The target is an EthD domain-containing protein from unclassified Betaproteobacteria. Its binding site is an arginine-rich surface built around a loop and strand near the C terminus, with neighbouring helices, strands and loops contributing further residues. The binder is a nanobody of 113 residues.

Target sequence: MEPRHCLLLKAVVDDSDDASLLAGLTGLRQILTAPFAEFTVYRGLQTPDMYAYAVLEGAAYPADLDLRRFDAMARQLPVFATSAPAIDRLESVFTATGASASVSAGFRYIVETDAADGWEEEIFRWYNAEHMPALAAVPGCVRAQRFLNRGGEPRSHACYDLTDPNIPQTTAWLAVRRTAWSDRVRPQFRNTRRTMFRFLQVSSGH

Starting nanobody: EVQLVESGGGVVQPGGSLRLSCVASRITVIQQEIAWYRQTPGNQRDWLATIEFLGATGYADSVKGRFTVSRDNAKNTVYLQMNSLRPEDTALYYCRDPDNDYWGQGTLVTVSS

A model of the two together, with the target as the first chain:
Amino acid sequence: MEPRHCLLLKAVVDDSDDASLLAGLTGLRQILTAPFAEFTVYRGLQTPDMYAYAVLEGAAYPADLDLRRFDAMARQLPVFATSAPAIDRLESVFTATGASASVSAGFRYIVETDAADGWEEEIFRWYNAEHMPALAAVPGCVRAQRFLNRGGEPRSHACYDLTDPNIPQTTAWLAVRRTAWSDRVRPQFRNTRRTMFRFLQVSSGH
Amino acid sequence: EVQLVESGGGVVQPGGSLRLSCVASRITVIQQEIAWYRQTPGNQRDWLATIEFLGATGYADSVKGRFTVSRDNAKNTVYLQMNSLRPEDTALYYCRDPDNDYWGQGTLVTVSS
Repeated sequence: MEPRHCLLLKAVVDDSDDASLLAGLTGLRQILTAPFAEFTVYRGLQTPDMYAYAVLEGAAYPADLDLRRFDAMARQLPVFATSAPAIDRLESVFTATGASASVSAGFRYIVETDAADGWEEEIFRWYNAEHMPALAAVPGCVRAQRFLNRGGEPRSHACYDLTDPNIPQTTAWLAVRRTAWSDRVRPQFRNTRRTMFRFLQVSSGH
Repeated sequence: EVQLVESGGGVVQPGGSLRLSCVASRITVIQQEIAWYRQTPGNQRDWLATIEFLGATGYADSVKGRFTVSRDNAKNTVYLQMNSLRPEDTALYYCRDPDNDYWGQGTLVTVSS
């Protein structure tokens, strides 16, 4: 359970139906060289993105992972023939149980961002001390979780598991964003992307 | 880098309409919050309207009911439709991506008889 190393597999999959994608991901799981405890697949609600999270059982990422071999083998799968998934290494640095933790989440809202020079420590402190605990307390949030992207960008990878994709537009959610600290730090975000994902599948490792 | 380019400003009579466009590059508008502001000489930039990444909109009281923000995802463009224009709407209009701390160059709207 700890440490919580994770591989993030990212692809653009706009031409494939869900069944074809899931079949391709079964093949990809066999290419990964490290054992994983959990493999969770998400597909963009309004974007052609696919994000898959492989939670590793061990403390170490695979040496090299042999990304060129992974790319070549992945391209033999029809869904990835034109573009194999990119792989990022994520370290979990925050987790909070959400107000709706007893219910299944059908969606994951993700905010990926870098920080302006000199602002990383304050933005990360704000995320952990104020922002994510308060968002986790909004009805419909099942879990709030944040990762650091080791060697990739954007550096911060905040995830909110939600019961409904419209929760980030609710009054309760928006009120969390209107604090003096939020007003000070959010202008210092860089390279920010916001993506709503729908949950597709979770499977245990092995 | 992010670029936002406004267009559609011009001279219009009171009661008239204009549609402003904000074309984005290096970002995707459906992954961002995009807002419109305006500025008169010697004053701060005033927030007018926001379109959130999932499409929800918000408006300042001074323009609610007269202005509408919208977007065309295929063109990566955010619009501000301005109706029932008044002389006090004369200003330089900006679109902004607050998450990347970027402002467009502005487009001038003049409402005069």

Residues are numbered sequentially along each chain, not by an antibody scheme. All structures and outcomes here are computed rather than measured, so they are plausible but unverified predictions.

All three of the starting binder's complementarity-determining regions (CDRs) meet the target. In CDR1, Gln31 and Gln32 make hydrogen bonds along the target's 192–195 segment, and Glu33 forms salt bridges with target Arg177 and Arg194. CDR2 lies against target Tyr109, Gln169, Arg177 and Arg194, while CDR3 engages target Asn191, Thr192 and Arg194. This design is the current lead until a candidate improves on it.

Gln31Leu, in CDR1, is predicted to be a large regression from the current lead. Gln31 pairs its backbone with that of target Arg194 and hydrogen-bonds to target Thr195, whereas the variant cannot be placed reliably on the target. A leucine side chain cannot form hydrogen bonds, which may explain the loss.

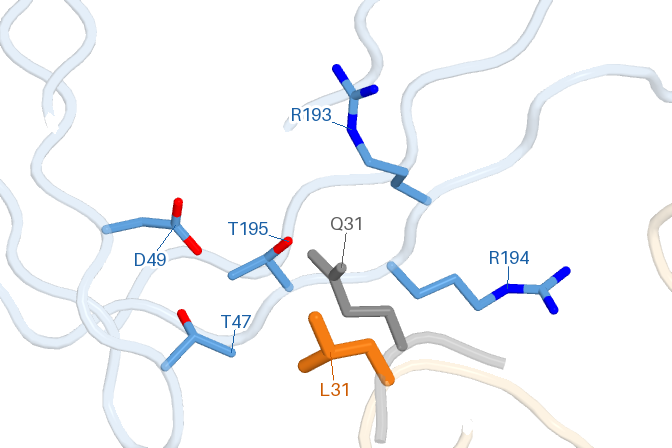
Gln31Leu is laid onto the earlier design's pose, with the old side chain gray, the new one orange, and target Thr47, Asp49, Arg193, Arg194 and Thr195 blue. These views use one predicted model apiece and draw its polar contacts as dashes; a bond that most other predictions lack is treated as absent in the text.

With Asn100Ser, in CDR3, the binder's predicted hold on the target loosens. Asn100 hydrogen-bonds to the backbone of target Asn191 and Thr192; the serine variant has no well-defined binding mode. Serine is also polar, but is perhaps too short to reach this loop.

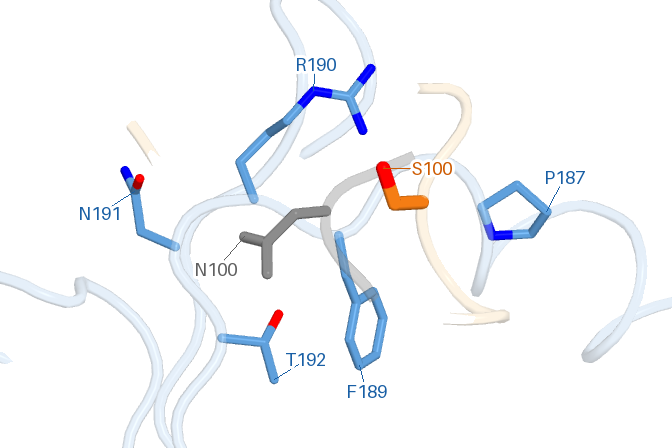
Asn100Ser is shown with target Pro187, Phe189, Arg190, Asn191 and Thr192.

Modelled binding by the Gln31Arg variant trails that of the current lead. Its position on the target is uncertain, so the glutamine's bonds to target Arg194 and Thr195 have no clear replacement. Arginine can donate hydrogen bonds, but its length and positive charge probably suit this arginine-bearing strand poorly.

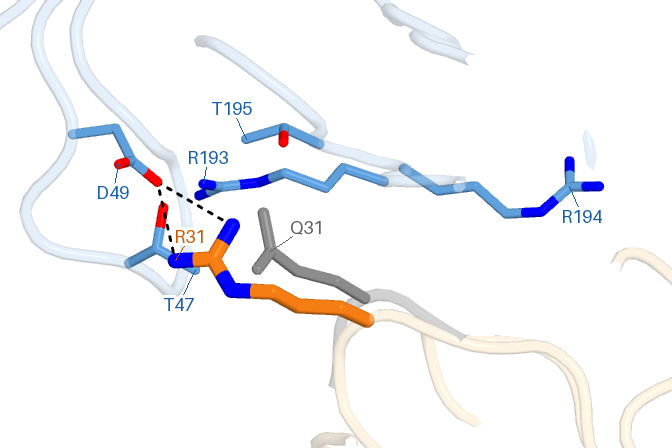
Gln31Arg is shown with target Thr47, Asp49, Arg193, Arg194 and Thr195.

Following Ala56Leu, in CDR2, the complex shows impaired binding in the model. Ala56 rests against target Gln169 and hydrogen-bonds to it through the backbone. The leucine variant yields no dependable arrangement, so the contacts cannot show why it suffers.

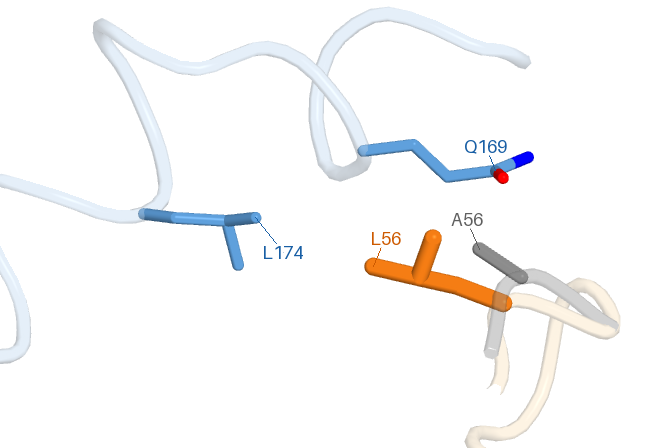
Ala56Leu is shown with target Gln169 and Leu174.

Predicted affinity following Gln31Trp decreases sharply relative to the current lead. Again, no trustworthy placement succeeds the glutamine's bonds to target Arg194 and Thr195. Aliphatic, basic and aromatic replacements have all fared worse, suggesting that this strand favors a neutral, polar partner of moderate size.

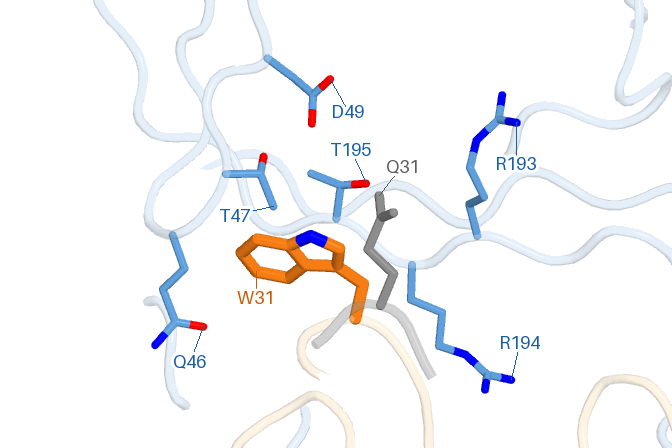
Gln31Trp is laid onto the earlier design's pose beside target Gln46, Thr47, Asp49, Arg193, Arg194 and Thr195.

With Asp99Glu, in CDR3, the modelled complex seems more tightly bound. Asp99 forms a salt bridge with target Arg194 and meets target Thr192 through packing and a backbone hydrogen bond. Glutamate keeps these contacts, adds a salt bridge to target Arg186 and lies against target Phe189. Its extra methylene group apparently lets one carboxylate reach both arginines. This candidate becomes the current lead.

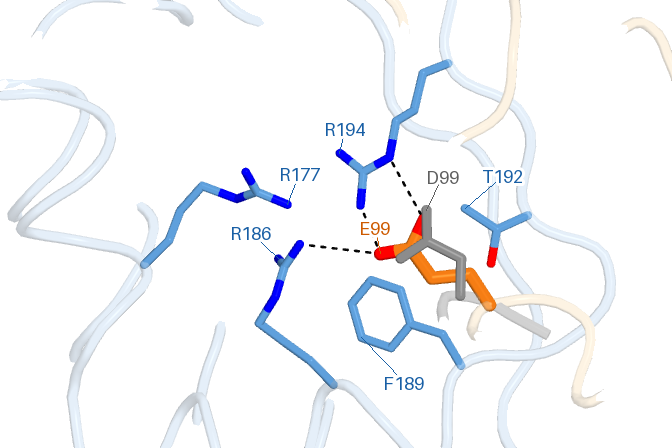
Asp99Glu is shown with target Arg177, Arg186, Phe189, Thr192 and Arg194.

Phe53Val, in CDR2, brings essentially no predicted change from the current lead. The phenyl ring contacts target Tyr109 and Arg194, while the smaller valine reaches only Arg194. Binder Gln31 gains a hydrogen bond to target Asp49, which may compensate, or the ring may simply contribute little. The substitution is not kept.

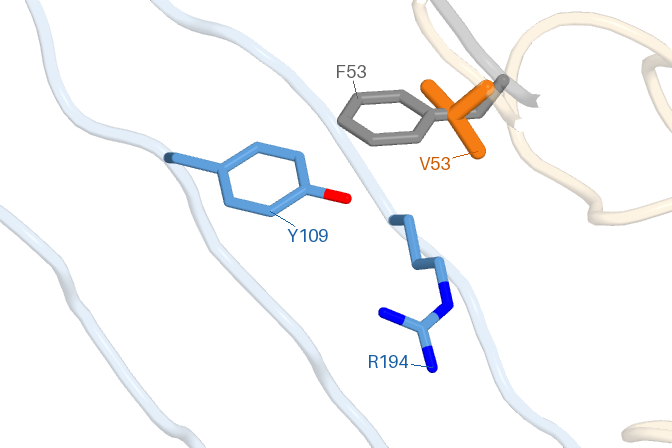
Phe53Val is shown with target Tyr109 and Arg194.

With Gln32His, in CDR1, the binder's computed hold is about the same. Histidine preserves the glutamine's hydrogen bond to the backbone of target Thr192 and adds packing against target Arg193. Either polar side chain seems able to serve here, and the lead retains glutamine.

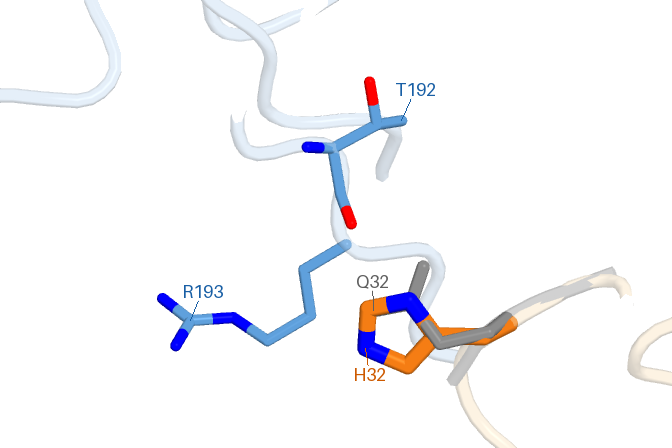
Gln32His is shown with target Thr192 and Arg193.

Predicted binding by the Glu52Phe variant surpasses that of the current lead. Although this CDR2 glutamate forms a salt bridge with target Arg177 in the starting design, in the lead it only grazes target Leu174 and Arg177. Phenylalanine likewise just brushes Arg177, so the contacts do not explain the gain. The current lead is now Glu52Phe/Asp99Glu.

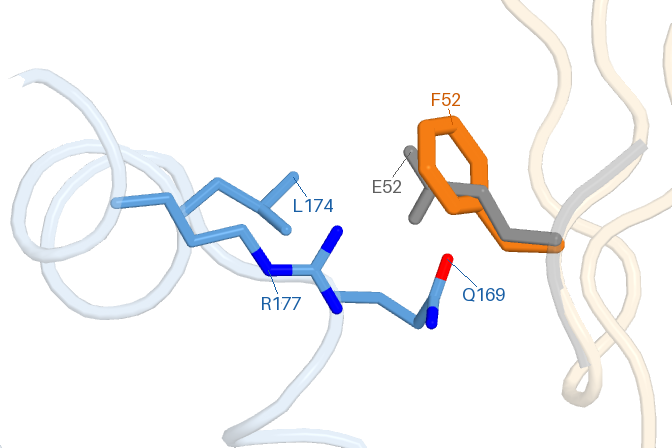
Glu52Phe is shown with target Gln169, Leu174 and Arg177.

Following Ala56Leu on this new background, the complex shows roughly unchanged binding in the model. Here alanine only packs against target Gln169; leucine does so too and adds a backbone hydrogen bond to it. The substitution is not adopted, but the contrast with its earlier result suggests that an effect can depend on the surrounding sequence.

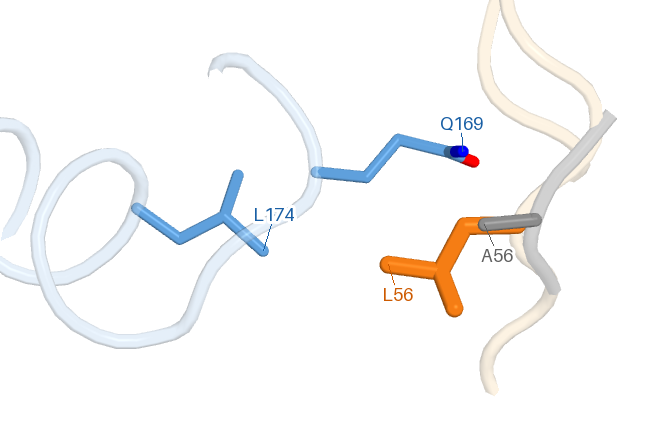
Ala56Leu is shown beside target Gln169 and Leu174.

Expected affinity following Asp101Tyr, in CDR3, falls below that of the current lead. Asp101 packs against target Arg190 and forms a salt bridge with it. Tyrosine contacts target Pro187 and Arg190 but cannot pair charges. Binder Glu33 also loses its salt bridge to target Arg186, and binder Glu99 its backbone bonds to target Thr192. These polar losses probably outweigh new contacts made by binder Leu54 and Glu99.

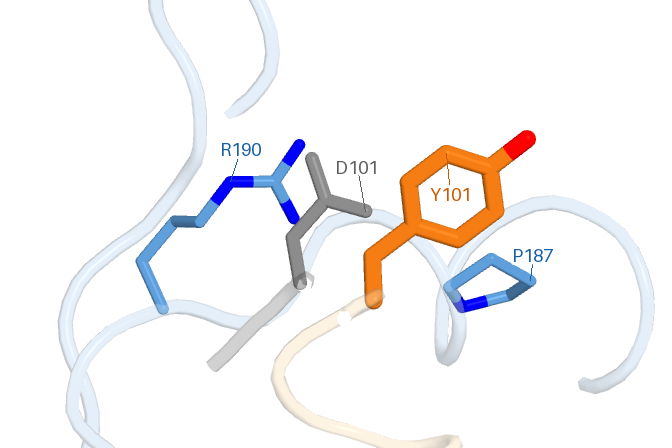
Asp101Tyr is shown with target Pro187 and Arg190.

With Pro98Ile, also in CDR3, the modelled complex seems far more loosely bound. Proline only skims target Pro187 and Phe189, and isoleucine makes no consistent contact. The adjacent Glu99 loses its backbone pairing with target Thr192, although binder Gly55 gains a backbone bond to target Gln169. Because its ring restricts the backbone, proline may matter chiefly by holding CDR3 in shape.

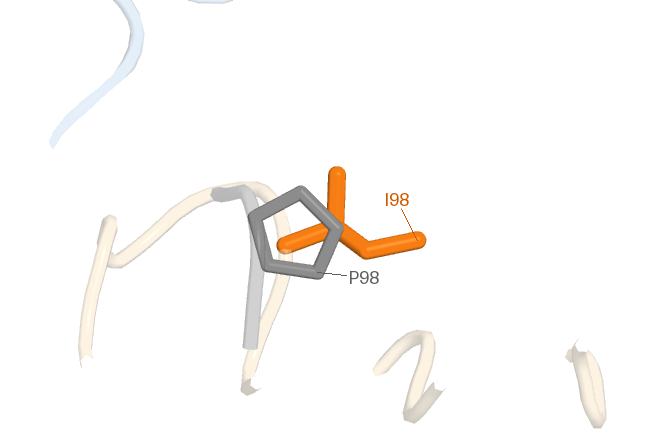
Pro98Ile is shown with no target residue close enough to be drawn.

Glu99Met is computed to be a large step back from the current lead. Methionine packs against target Arg186, Phe189 and Arg194, but the glutamate's salt bridges to those arginines disappear, as do its backbone bonds to target Asn191 and Thr192. Binder Asn100 also lets go of target Asn191, and new contacts from binder Leu54 and Gly55 do not make up the difference. Alongside Asp99Glu, this implies that the position needs negative charge as well as reach.

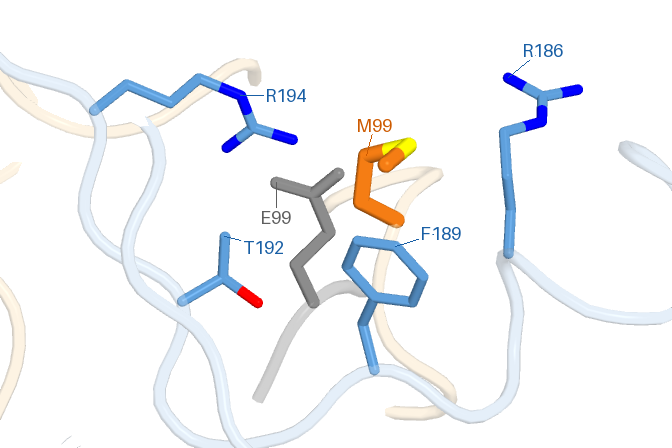
Glu99Met is shown with target Arg186, Phe189, Thr192 and Arg194.

With Phe52Asp, the binder's predicted hold loosens. Phenylalanine's glancing contact with target Arg177 gives way to no stable contact, and binder Phe53 loses its packing against target Pro168. Both acidic residues do less well here than phenylalanine, perhaps because the ring helps to arrange CDR2.

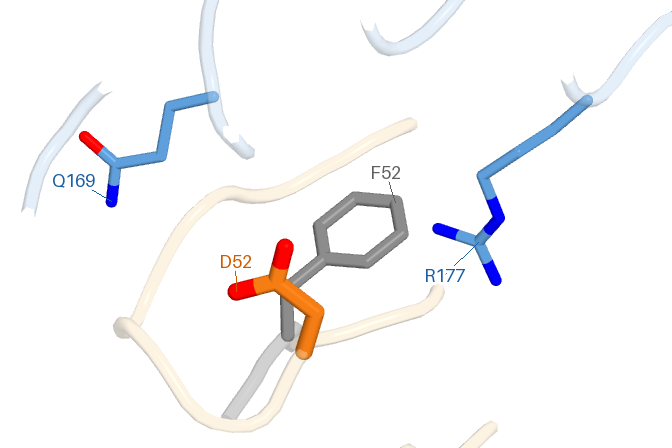
Phe52Asp is shown with target Gln169 and Arg177.

Computed binding by the Ile30Ser variant, altered in CDR1, trails that of the current lead. Isoleucine sits against target Gln46 and Thr47, whereas serine makes only marginal contact with target Arg194. Binder Gln31 loses its packing against target Thr47, and binder Glu99 its backbone bonds to target Thr192, though Glu99 and binder Leu54 gain other contacts. The larger nonpolar side chain probably helps to seat CDR1 on the target loop.

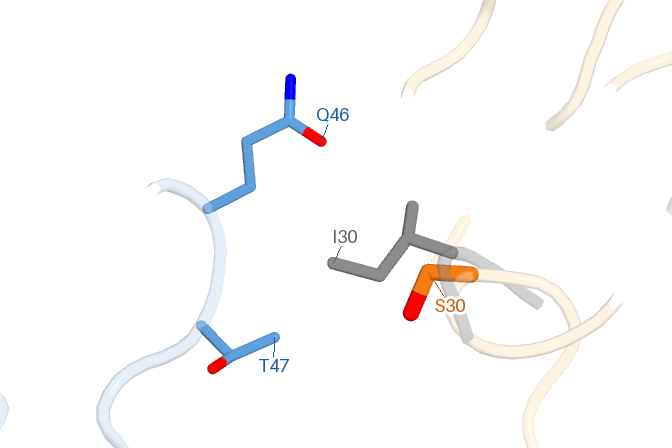
Ile30Ser is shown with target Gln46 and Thr47.

Following Phe53Asp, the complex shows improved binding in the model. Phenylalanine packs against target Tyr109, Pro168 and Arg194. Aspartate gives up Pro168 but keeps the other contacts and hydrogen-bonds to Tyr109, while binder Leu54 gains a backbone bond to target Gln169. Since valine made little difference on an earlier lead, the benefit probably comes less from smaller size than from a carboxylate, which suits a tyrosine hydroxyl and positive surroundings. This substitution is carried forward.

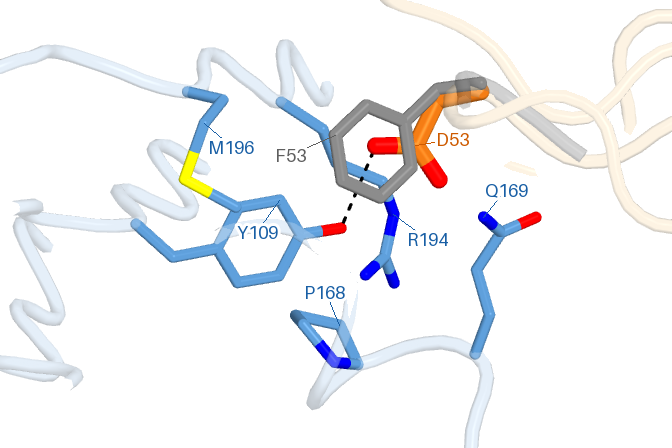
Phe53Asp is shown with target Tyr109, Pro168, Gln169, Arg194 and Met196.

The best design overall is Glu52Phe/Phe53Asp/Asp99Glu. It is predicted to bind far better than the starting nanobody, and its interface is modelled with confidence.

Final nanobody: EVQLVESGGGVVQPGGSLRLSCVASRITVIQQEIAWYRQTPGNQRDWLATIFDLGATGYADSVKGRFTVSRDNAKNTVYLQMNSLRPEDTALYYCRDPENDYWGQGTLVTVSS

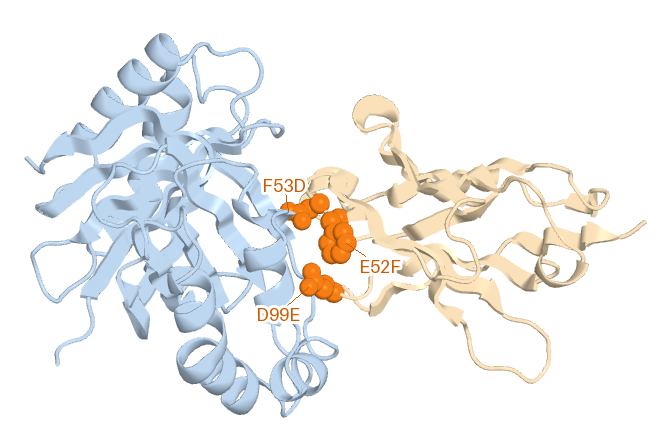
The whole final complex is shown with the target pale blue, the binder pale orange and the side chains of Glu52Phe/Phe53Asp/Asp99Glu as orange spheres.

The predictions favor a binder that meets this target's arginines with well-placed acidic side chains. Binder Glu99 bridges target Arg186 and Arg194, binder Asp101 pairs with target Arg190, and binder Glu33, which was not varied, engages target Arg177, Arg186 and Arg194. They also favor hydrogen bonding along the target's 191–195 segment, supplied by glutamine at binder position 31, glutamine or histidine at 32, and asparagine at 100.

Around this core, the preferred binder has aspartate at 53 to bond with target Tyr109, isoleucine at 30 to pack against target Gln46 and Thr47, and residues 54–56 lying along target Gln169. Proline at 98 and phenylalanine at 52 are favored despite scant contact, possibly for their effects on loop shape. In the binder, the predictions argue against hydrophobic or basic replacements at 31, serine at 30 or 100, loss of the proline at 98, and trading the charge at 99 or 101 for packing. Even on this positive surface, acid is not favored everywhere: it is predicted to help at position 53, but to do worse than an aromatic ring at 52.